The target is a TlpA family protein disulfide reductase from a Saprospiraceae bacterium.

Target sequence: MFKPLLLVFFLLPLFTWSQNDFKPLVLDYTTLAPMLEKNNDTIYLINFWATWCKPCIEELPFFEQVRQDQFPTPVQVILVSLDFRNQLDSKLIPFLKENKIKSKVVVLDDSDANSWIDKIDPRWSGALPATIVYKNEDKRFFPDGFQSYEAVKEVLVSF

Starting minibinder sequence: QEEVYDEEEEEIFEMMIAMLQFLQDRLNNGPDDSPEEREFLRRLIRMLFIIILNYEEYVEERHRRQ

Predicted structure:
């Protein structure tokens, strides 16, 4: 009575797991500008921030909470980073992963900053943080950081 | 792909960013600043931000010629 010993190697498929390593899209102002002017029934919260801006970082949890909450009018959060090209891999991307930022992030990389700062809002000095909240042509500008999620929510529900 | 800065270029870049962070913190945490002082800080922040952007272009152009 012989049982042949069958050596079964399960060859695990060597597949390169294409992890979705989300590298933020890097835009110039011309490419960003349509995102500031959508004419649909969605409220857009556009936050200008950077990893070198401490008060920007401190308020990010409020915008992540907006993304998770439900509102009578749909709300989209777009985080526009002003981090420099030389620091995207060393600072921005590690920060987004470590802090589990789930909102849409884009990088504005355009050296003509005197022009695009004024085009984004004439009240904007270029200092961070700065937030635009808009729905269609109703556009509101907030040059200082928010102190709480409730402060952000009050703006959003007022549309 | 990020440009590879040499050691001196990286030091200059990091120093300018540290100054930008300092000015941003000064603007946000200056308890007794007048409107005029705040406006001056905002102008400095804007100028320094633009200087850093121009420095990045300078470094890229310098290395592109190589």
């Amino acid at each position: 009575m012989f049982k042949p010993l069958l050596l079964v190697f399960f060859l695990l498929p060597l597949f390169t797991w294409s992890q979705n390593d989300f590298k933020p899209l890097v835009l110039d102002y011309t490419t960003l500008a349509p995102m500031l002017e959508k004419n649909n029934d969605t409220i857009y919260l556009i936050n200008f921030w950077a990893t070198w801006c401490k008060p920007c970082i401190e308020e990010l949890p409020f915008f992540e909470q907006v993304r998770q909450d439900q509102f009578p009018t749909p709300v989209q959060v777009i985080l526009v980073s002003l981090d420099f090209r030389n620091q995207l891999d060393s600072k921005l991307i590690p920060f987004l992963k470590e802090n589990k930022i789930k909102s849409k992030v884009v990088v504005l990389d355009d050296s003509d900053a005197n022009s695009w700062i004024d085009k984004i809002d004439p009240r904007w000095s270029g200092a961070l943080p700065a937030t635009i909240v808009y729905k269609n042509e109703d556009k509101r500008f907030f040059p200082d950081g928010f102190q709480s999620y409730e402060a952000v929510k009050e703006v959003l529900v007022s549309f | 792909q990020e440009e590879v800065y040499d050691e001196e270029e990286e030091e200059i870049f990091e120093m300018m960013i540290a100054m930008l962070q300092f000015l941003q913190d000064r603007l946000n945490n200056g308890p007794d600043d007048s409107p005029e002082e705040r406006e001056f800080l905002r102008r400095l922040i804007r100028m320094l931000f633009i200087i850093i952007l121009n420095y990045e272009e300078y470094v890229e152009e310098r290395h592109r010629r190589q």

All structures and effects on binding described here are computed predictions, and none has been measured.

## Mutant 1: Q21E

Q21, on the binder's first helix, lies against target W52. Replacing its amide with a carboxylate makes no appreciable difference to predicted binding, so the starting sequence remains the working design. Glutamate meets the same tryptophan, which suggests that the contact depends more on the side chain's shape than on its charge.

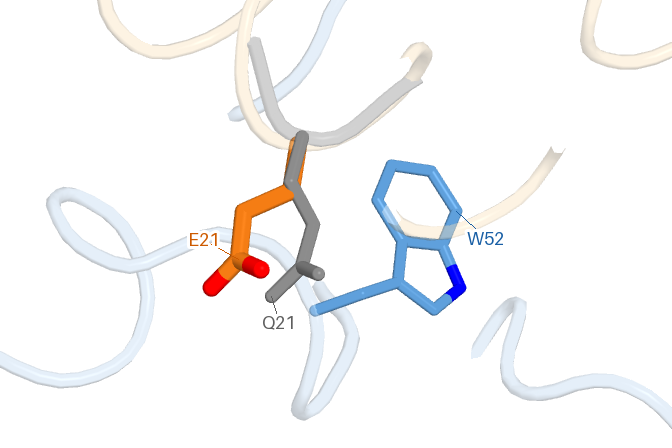
Q21E beside target W52, with the old side chain in gray, the new one in orange and target residues in blue. The close-ups each come from a single predicted structure, whose polar contacts are dashed; the text goes by what most predictions agree on, which may be fewer bonds.

## Mutant 2: E14R

Binder E14, also on helix 1, only grazes target Q87. Reversing its charge is neutral in the prediction and is not kept. The arginine finds no stable partner, as might be expected at the edge of an interface. The hydrogen bond from binder E10 to target N86 also disappears, at no evident cost.

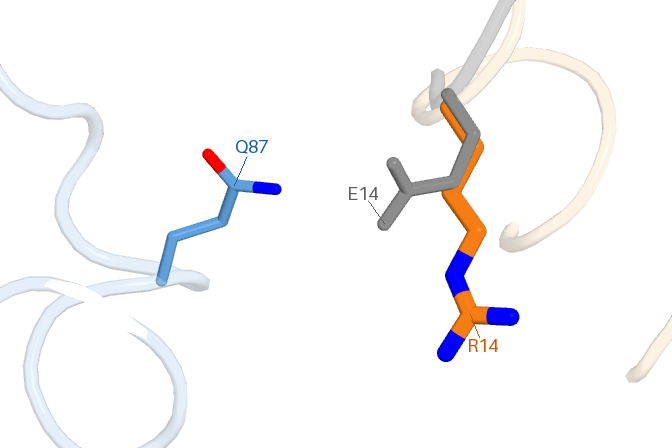
E14R shown with target Q87.

## Mutant 3: L53M

On the binder's second helix, L53 rests against target F84 and S111. Methionine here gives a predicted loss, and leucine stays. The new side chain keeps those neighbors and also reaches target D109 and D110, so touching more of the surface is not enough. Methionine's flexibility may be a liability, and its extra reach brings a nonpolar group toward acidic residues that probably prefer water.

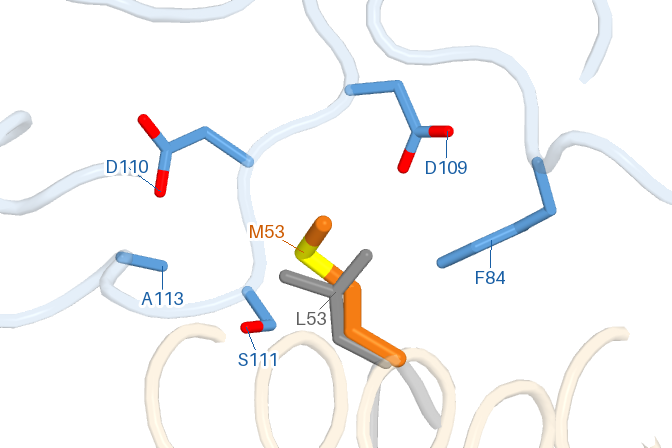
L53M with target F84, D109, D110, S111 and A113.

## Mutant 4: R46F

R46, on binder helix 2, hydrogen-bonds to the side chain and backbone of target N114, lies along I117 and forms a salt bridge with D118. The phenylalanine mutant shows a predicted loss and is set aside.

The ring still touches target N114 and I117 and adds G126, but it can supply neither the hydrogen bonds nor the charge, which is the likely cause. Elsewhere, binder Q24 shifts from target W52 to C53, and binder I50 loses touch with target N114.

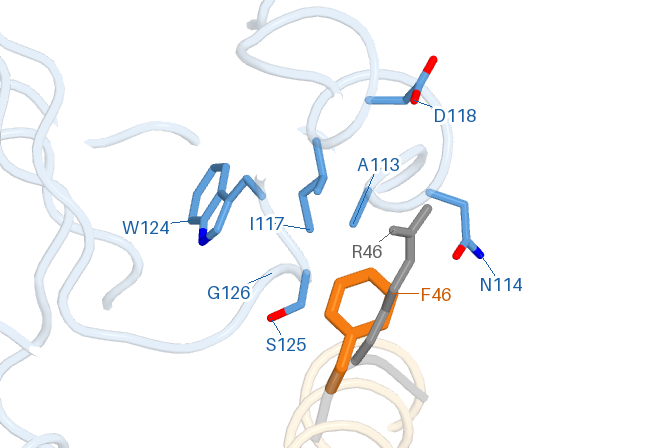
R46F among target residues including N114, I117, D118 and G126.

## Mutant 5: I52V

I52 of binder helix 2 leans on target F84. Trimming it by a methyl group leaves predicted binding about the same, and the working design keeps isoleucine. Valine still reaches the ring, so the smaller branched side chain seems sufficient, even though binder I50 slips away from target A113.

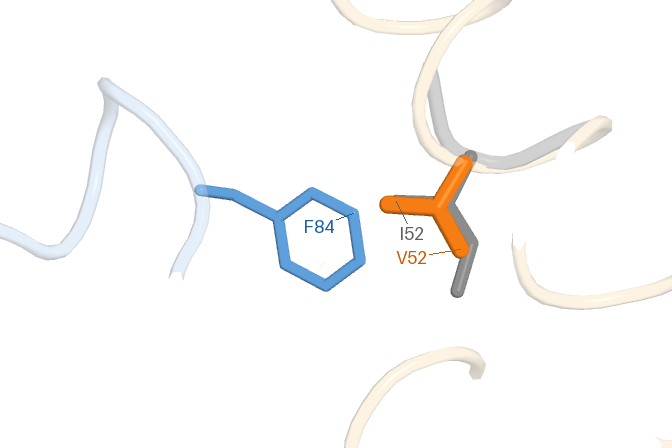
I52V next to target F84.

## Mutant 6: E2F/F13H

Binder E2, in the N-terminal loop, touches target N86 and sits near the like charge of D89. Binder F13, on helix 1, covers target F84, N86 and Q87. Together the substitutions produce a predicted loss, and neither is retained.

F2 lies against target N86 and D89 with the repulsion removed, while H13 trades the phenylalanine's packing for a hydrogen bond to N86. Binder R42 gains a salt bridge to target D144, but binder E56 loses its hydrogen bonds to the backbone of target R85 and N86. That disruption could outweigh the new contacts, although it cannot be assigned to either substitution.

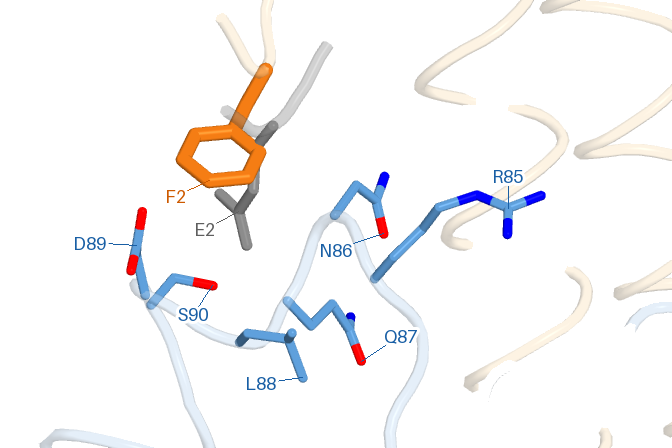
E2F beside the target stretch from R85 to S90, including N86 and D89.

## Mutant 7: E14S/I45T

This mutant pairs a serine at the binder's peripheral position 14, near target Q87, with a threonine in place of I45, which contacts target A127 from helix 2. The result is a predicted loss, so the working design stands.

Neither new residue holds a steady contact. Binder E10 and I50 also let go of target N86 and N114, respectively, while binder Q24 picks up target C53. Losing the nonpolar contact with A127 is a plausible cause, given that position 14 tolerated arginine, but serine also favors helices less than glutamate does and may contribute.

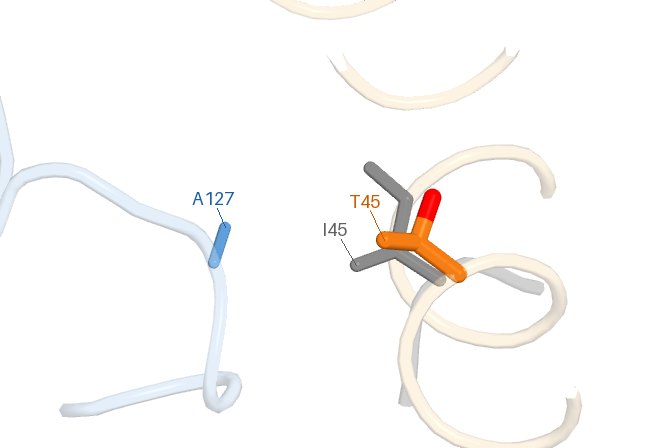
I45T shown with target A127.

## Mutant 8: E10Q/F13L

On binder helix 1, E10 hydrogen-bonds to target N86, and F13, a turn away, spreads over target F84, N86 and Q87. Changing both brings a predicted gain, and this mutant becomes the working design.

Q10 preserves the hydrogen bond without the charge, and L13 touches only N86. The contacts alone do not explain the improvement. A smaller hydrophobic residue may let the helix settle more comfortably, or a neutral amide may be easier to bring into the interface than a carboxylate, but the credit belongs to the pair.

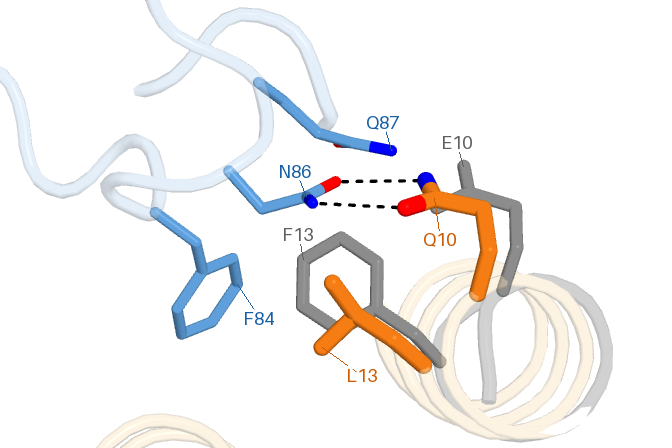
E10Q and F13L with target F84, N86 and Q87.

## Mutant 9: E14D/E56D

Each of these binder glutamates is shortened by a methylene. E14 skims target Q87, while E56, on helix 2, lies against target F84 and R85 and hydrogen-bonds to the backbone of R85 and N86. The predicted loss is large, and both glutamates stay.

D14 remains marginal. D56 keeps the backbone bonds and engages target N86 further, but gives up the packing against F84 and R85. Binder Q10 loses its bond to target N86, binder E60 loses its salt bridge to target R85, and binder E2 comes near the like charge of target D89. The shorter residue at 56 may hold this loop only by shifting the surrounding interface, though aspartate's poor helix propensity could matter at either site.

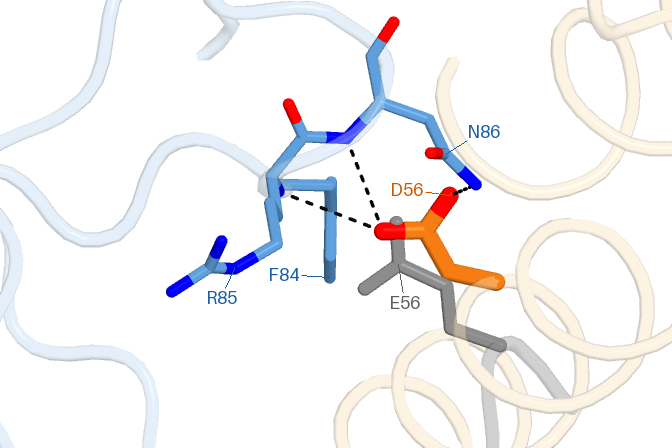
E56D with target F84, R85 and N86.

## Mutant 10: Q24N

Q24, on binder helix 1, touches target W52 and L128 and hydrogen-bonds to the L128 backbone. Shortening it to asparagine yields a predicted gain, and Q24N joins E10Q/F13L in the working design.

N24 preserves these interactions, and binder N28, a turn along, now also hydrogen-bonds to the backbone of target L128. The shorter amide probably lets both residues approach that loop with suitable geometry.

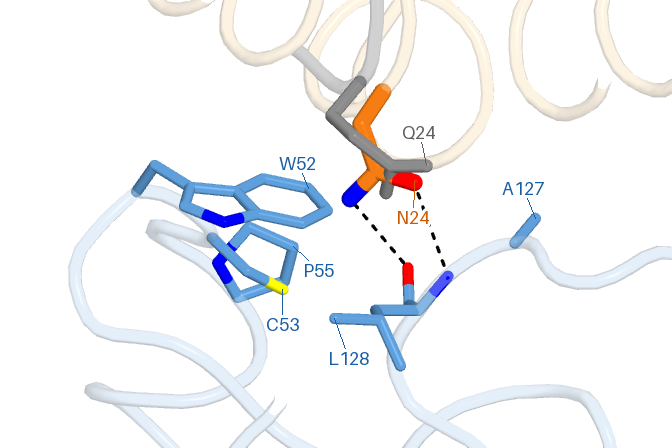
Q24N with target W52, C53, P55, A127 and L128.

## Mutant 11: I17L

Binder I17 projects from helix 1 toward target W52, F84 and Q87. Its isomer leucine causes a predicted loss and is not adopted. L17 retains F84 and Q87 but no longer reaches W52. With size and hydrophobicity essentially unchanged, the different branching may make the tryptophan contact less dependable.

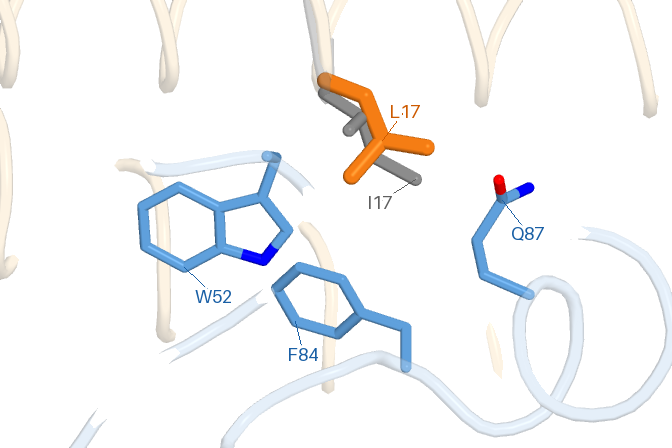
I17L with target W52, F84 and Q87.

## Mutant 12: I17L/N29M

The same substitution of binder I17, which contacts target W52, F84 and Q87, is now combined with methionine at N29, a helix 1 residue that just brushes target P55. Predicted binding is essentially level with the working design, which is left as it is.

This time L17 does reach W52. M29 has no lasting target contact, but binder D25 gains a hydrogen bond to the backbone of target K54. Since leucine alone was unfavorable, N29M appears to compensate indirectly, perhaps by adjusting how the helix sits.

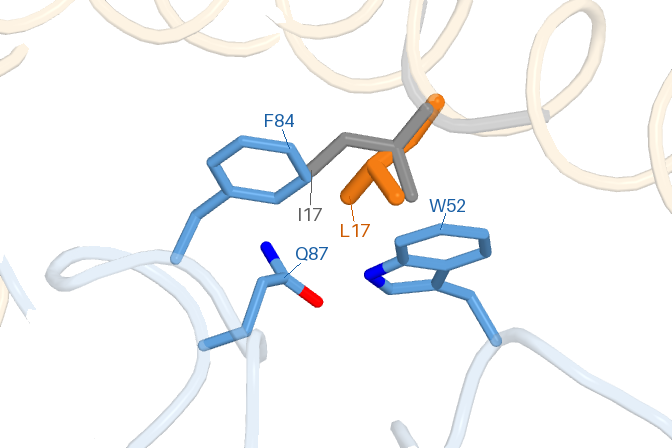
I17L in the double mutant, with target W52, F84 and Q87.

## Mutant 13: V59I

V59, late in binder helix 2, has no consistent contact with the target. Isoleucine brings neither a predicted gain nor a loss and is not carried forward. It too stays clear of the target, so the added methyl group presumably has nothing to offer the interface.

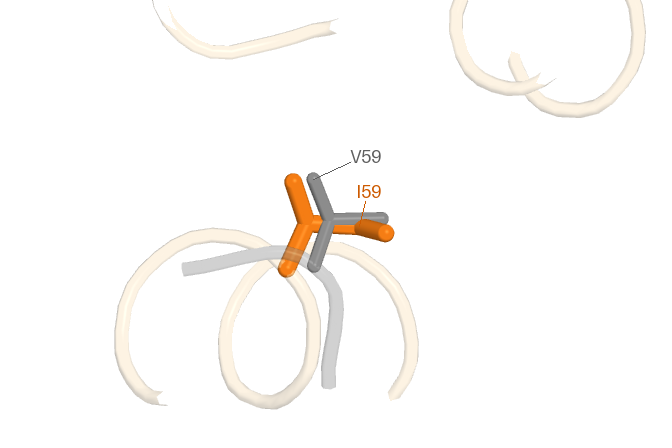
V59I, with no target residue close enough to be drawn.

## Mutant 14: I17N

Here a polar amide replaces binder I17 amid target W52, F84 and Q87. A large predicted loss follows, and isoleucine is retained.

N17 touches only F84, and other contacts loosen: binder Q10 loses target N86, binder N24 loses its packing against target L128, and binder E56 loses target F84. An amide is probably a poor match for these aromatic surroundings. Across the variants at position 17, predicted binding holds up only when a hydrophobic side chain reaches W52.

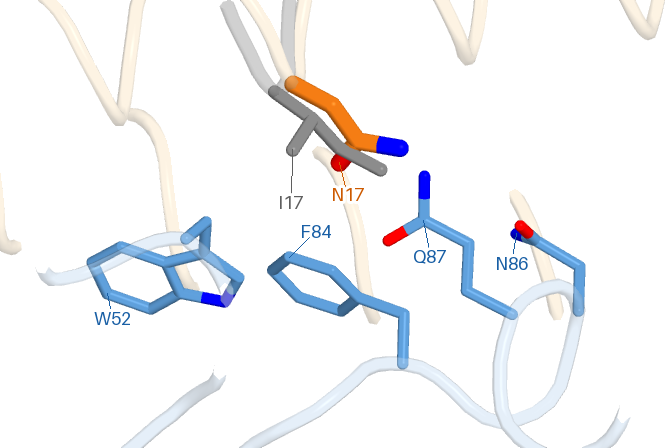
I17N with target W52, F84, N86 and Q87.

## Mutant 15: N29R/E56R

Arginines replace binder N29, at the fringe of target P55, and binder E56, which lies against target F84 and R85 and bonds to the backbone of R85 and N86. The pair incurs a large predicted loss and is dropped.

Both form salt bridges, R29 with target E58 and R56 with target D109. However, the original contacts at position 56 vanish, along with the bond from binder Q10 to target N86. Arginine cannot accept hydrogen bonds from backbone amides as a carboxylate can, so losing that anchor is the likelier cause, though R29 may share the blame.

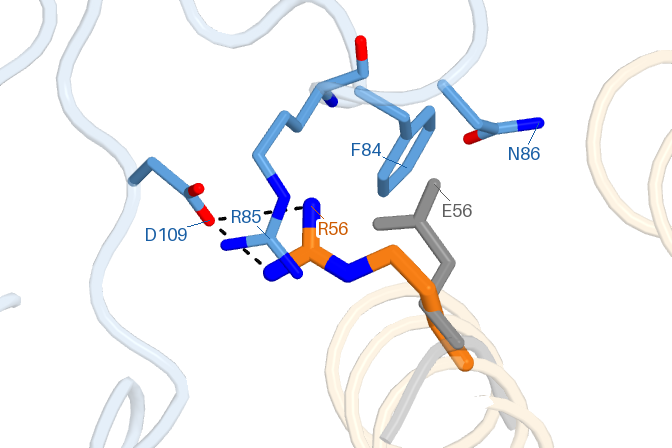
E56R with target F84, R85, N86 and D109.

## Mutant 16: E57H

In the working design, E57 on binder helix 2 forms a salt bridge with target R85 and touches S111. With histidine, predicted binding hardly moves, and the substitution is not kept. H57 makes no persistent contact, so the glutamate's interactions appear dispensable, perhaps because binder E60 also pairs with R85.

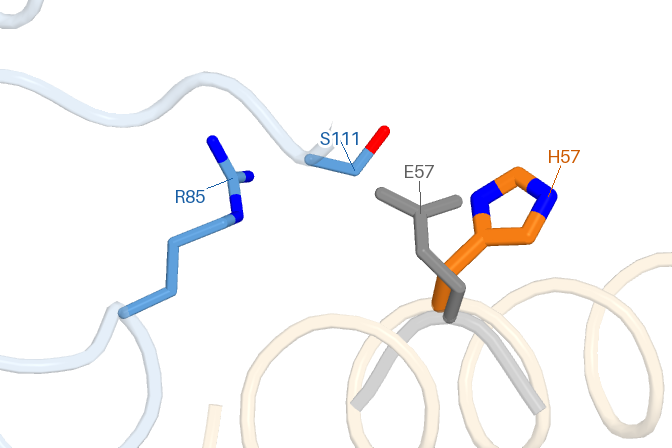
E57H with target R85 and S111.

## Mutant 17: I52M/E60D

On binder helix 2, I52 contacts target F84, and E60 forms a salt bridge with target R85. Substituting both leads to a large predicted loss, leaving the working design unchanged.

M52 and D60 keep the same partners, but binder F49 loses contact with target W52. Methionine may disturb the neighboring aromatic cluster in a way that valine did not, or aspartate may strain the salt bridge. The two cannot be separated, and the contacts only partly account for so large an effect.

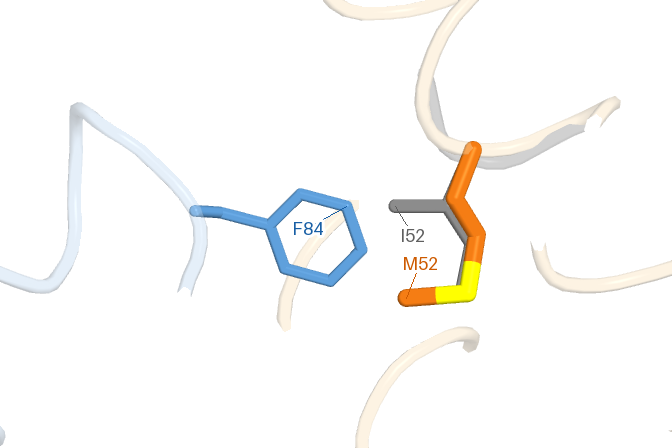
I52M next to target F84.

## What the predictions favor

The best design overall is E10Q/F13L/Q24N, with a large predicted gain over the start and a confidently modelled interface.

Final sequence: QEEVYDEEEQEILEMMIAMLQFLNDRLNNGPDDSPEEREFLRRLIRMLFIIILNYEEYVEERHRRQ

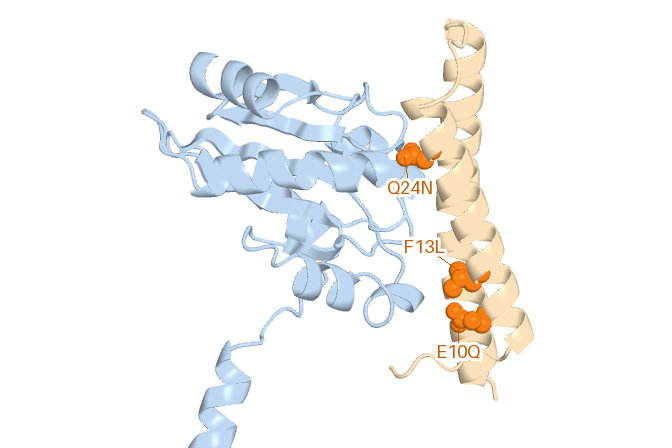
The final complex, with the target in pale blue, the binder in pale orange and the side chains that differ from the start as orange spheres.

The predictions favor a closely fitted hydrophobic center around target W52 and F84. On the binder, this means isoleucine at 17, leucine at 53 and a branched aliphatic residue at 52. Binder L20 and F49 also contact both rings, though neither was varied, and I45 extends the nonpolar surface to target A127.

Around that center, the preferred polar residues have the right length to meet the target's backbone. Binder N24 and N28 engage target L128, binder E56 holds target R85 and N86, and binder R46 links target N114 and D118. Binder Q10 and L13 are favored as a pair beside target N86. Binder positions 21, 57 and 59 each tolerate the substitution tried, and 14 accepts arginine.

The changes to avoid are a polar residue at binder position 17, an aromatic ring in place of R46 and methionine at 53. Shortening E56 or reversing its charge also looks risky, as does combining M52 with D60, although that evidence comes from double mutants. Extra salt bridges and wider contact do not reliably improve predicted binding, and the gains here come with side chains of the same size or smaller that leave the main anchors in place.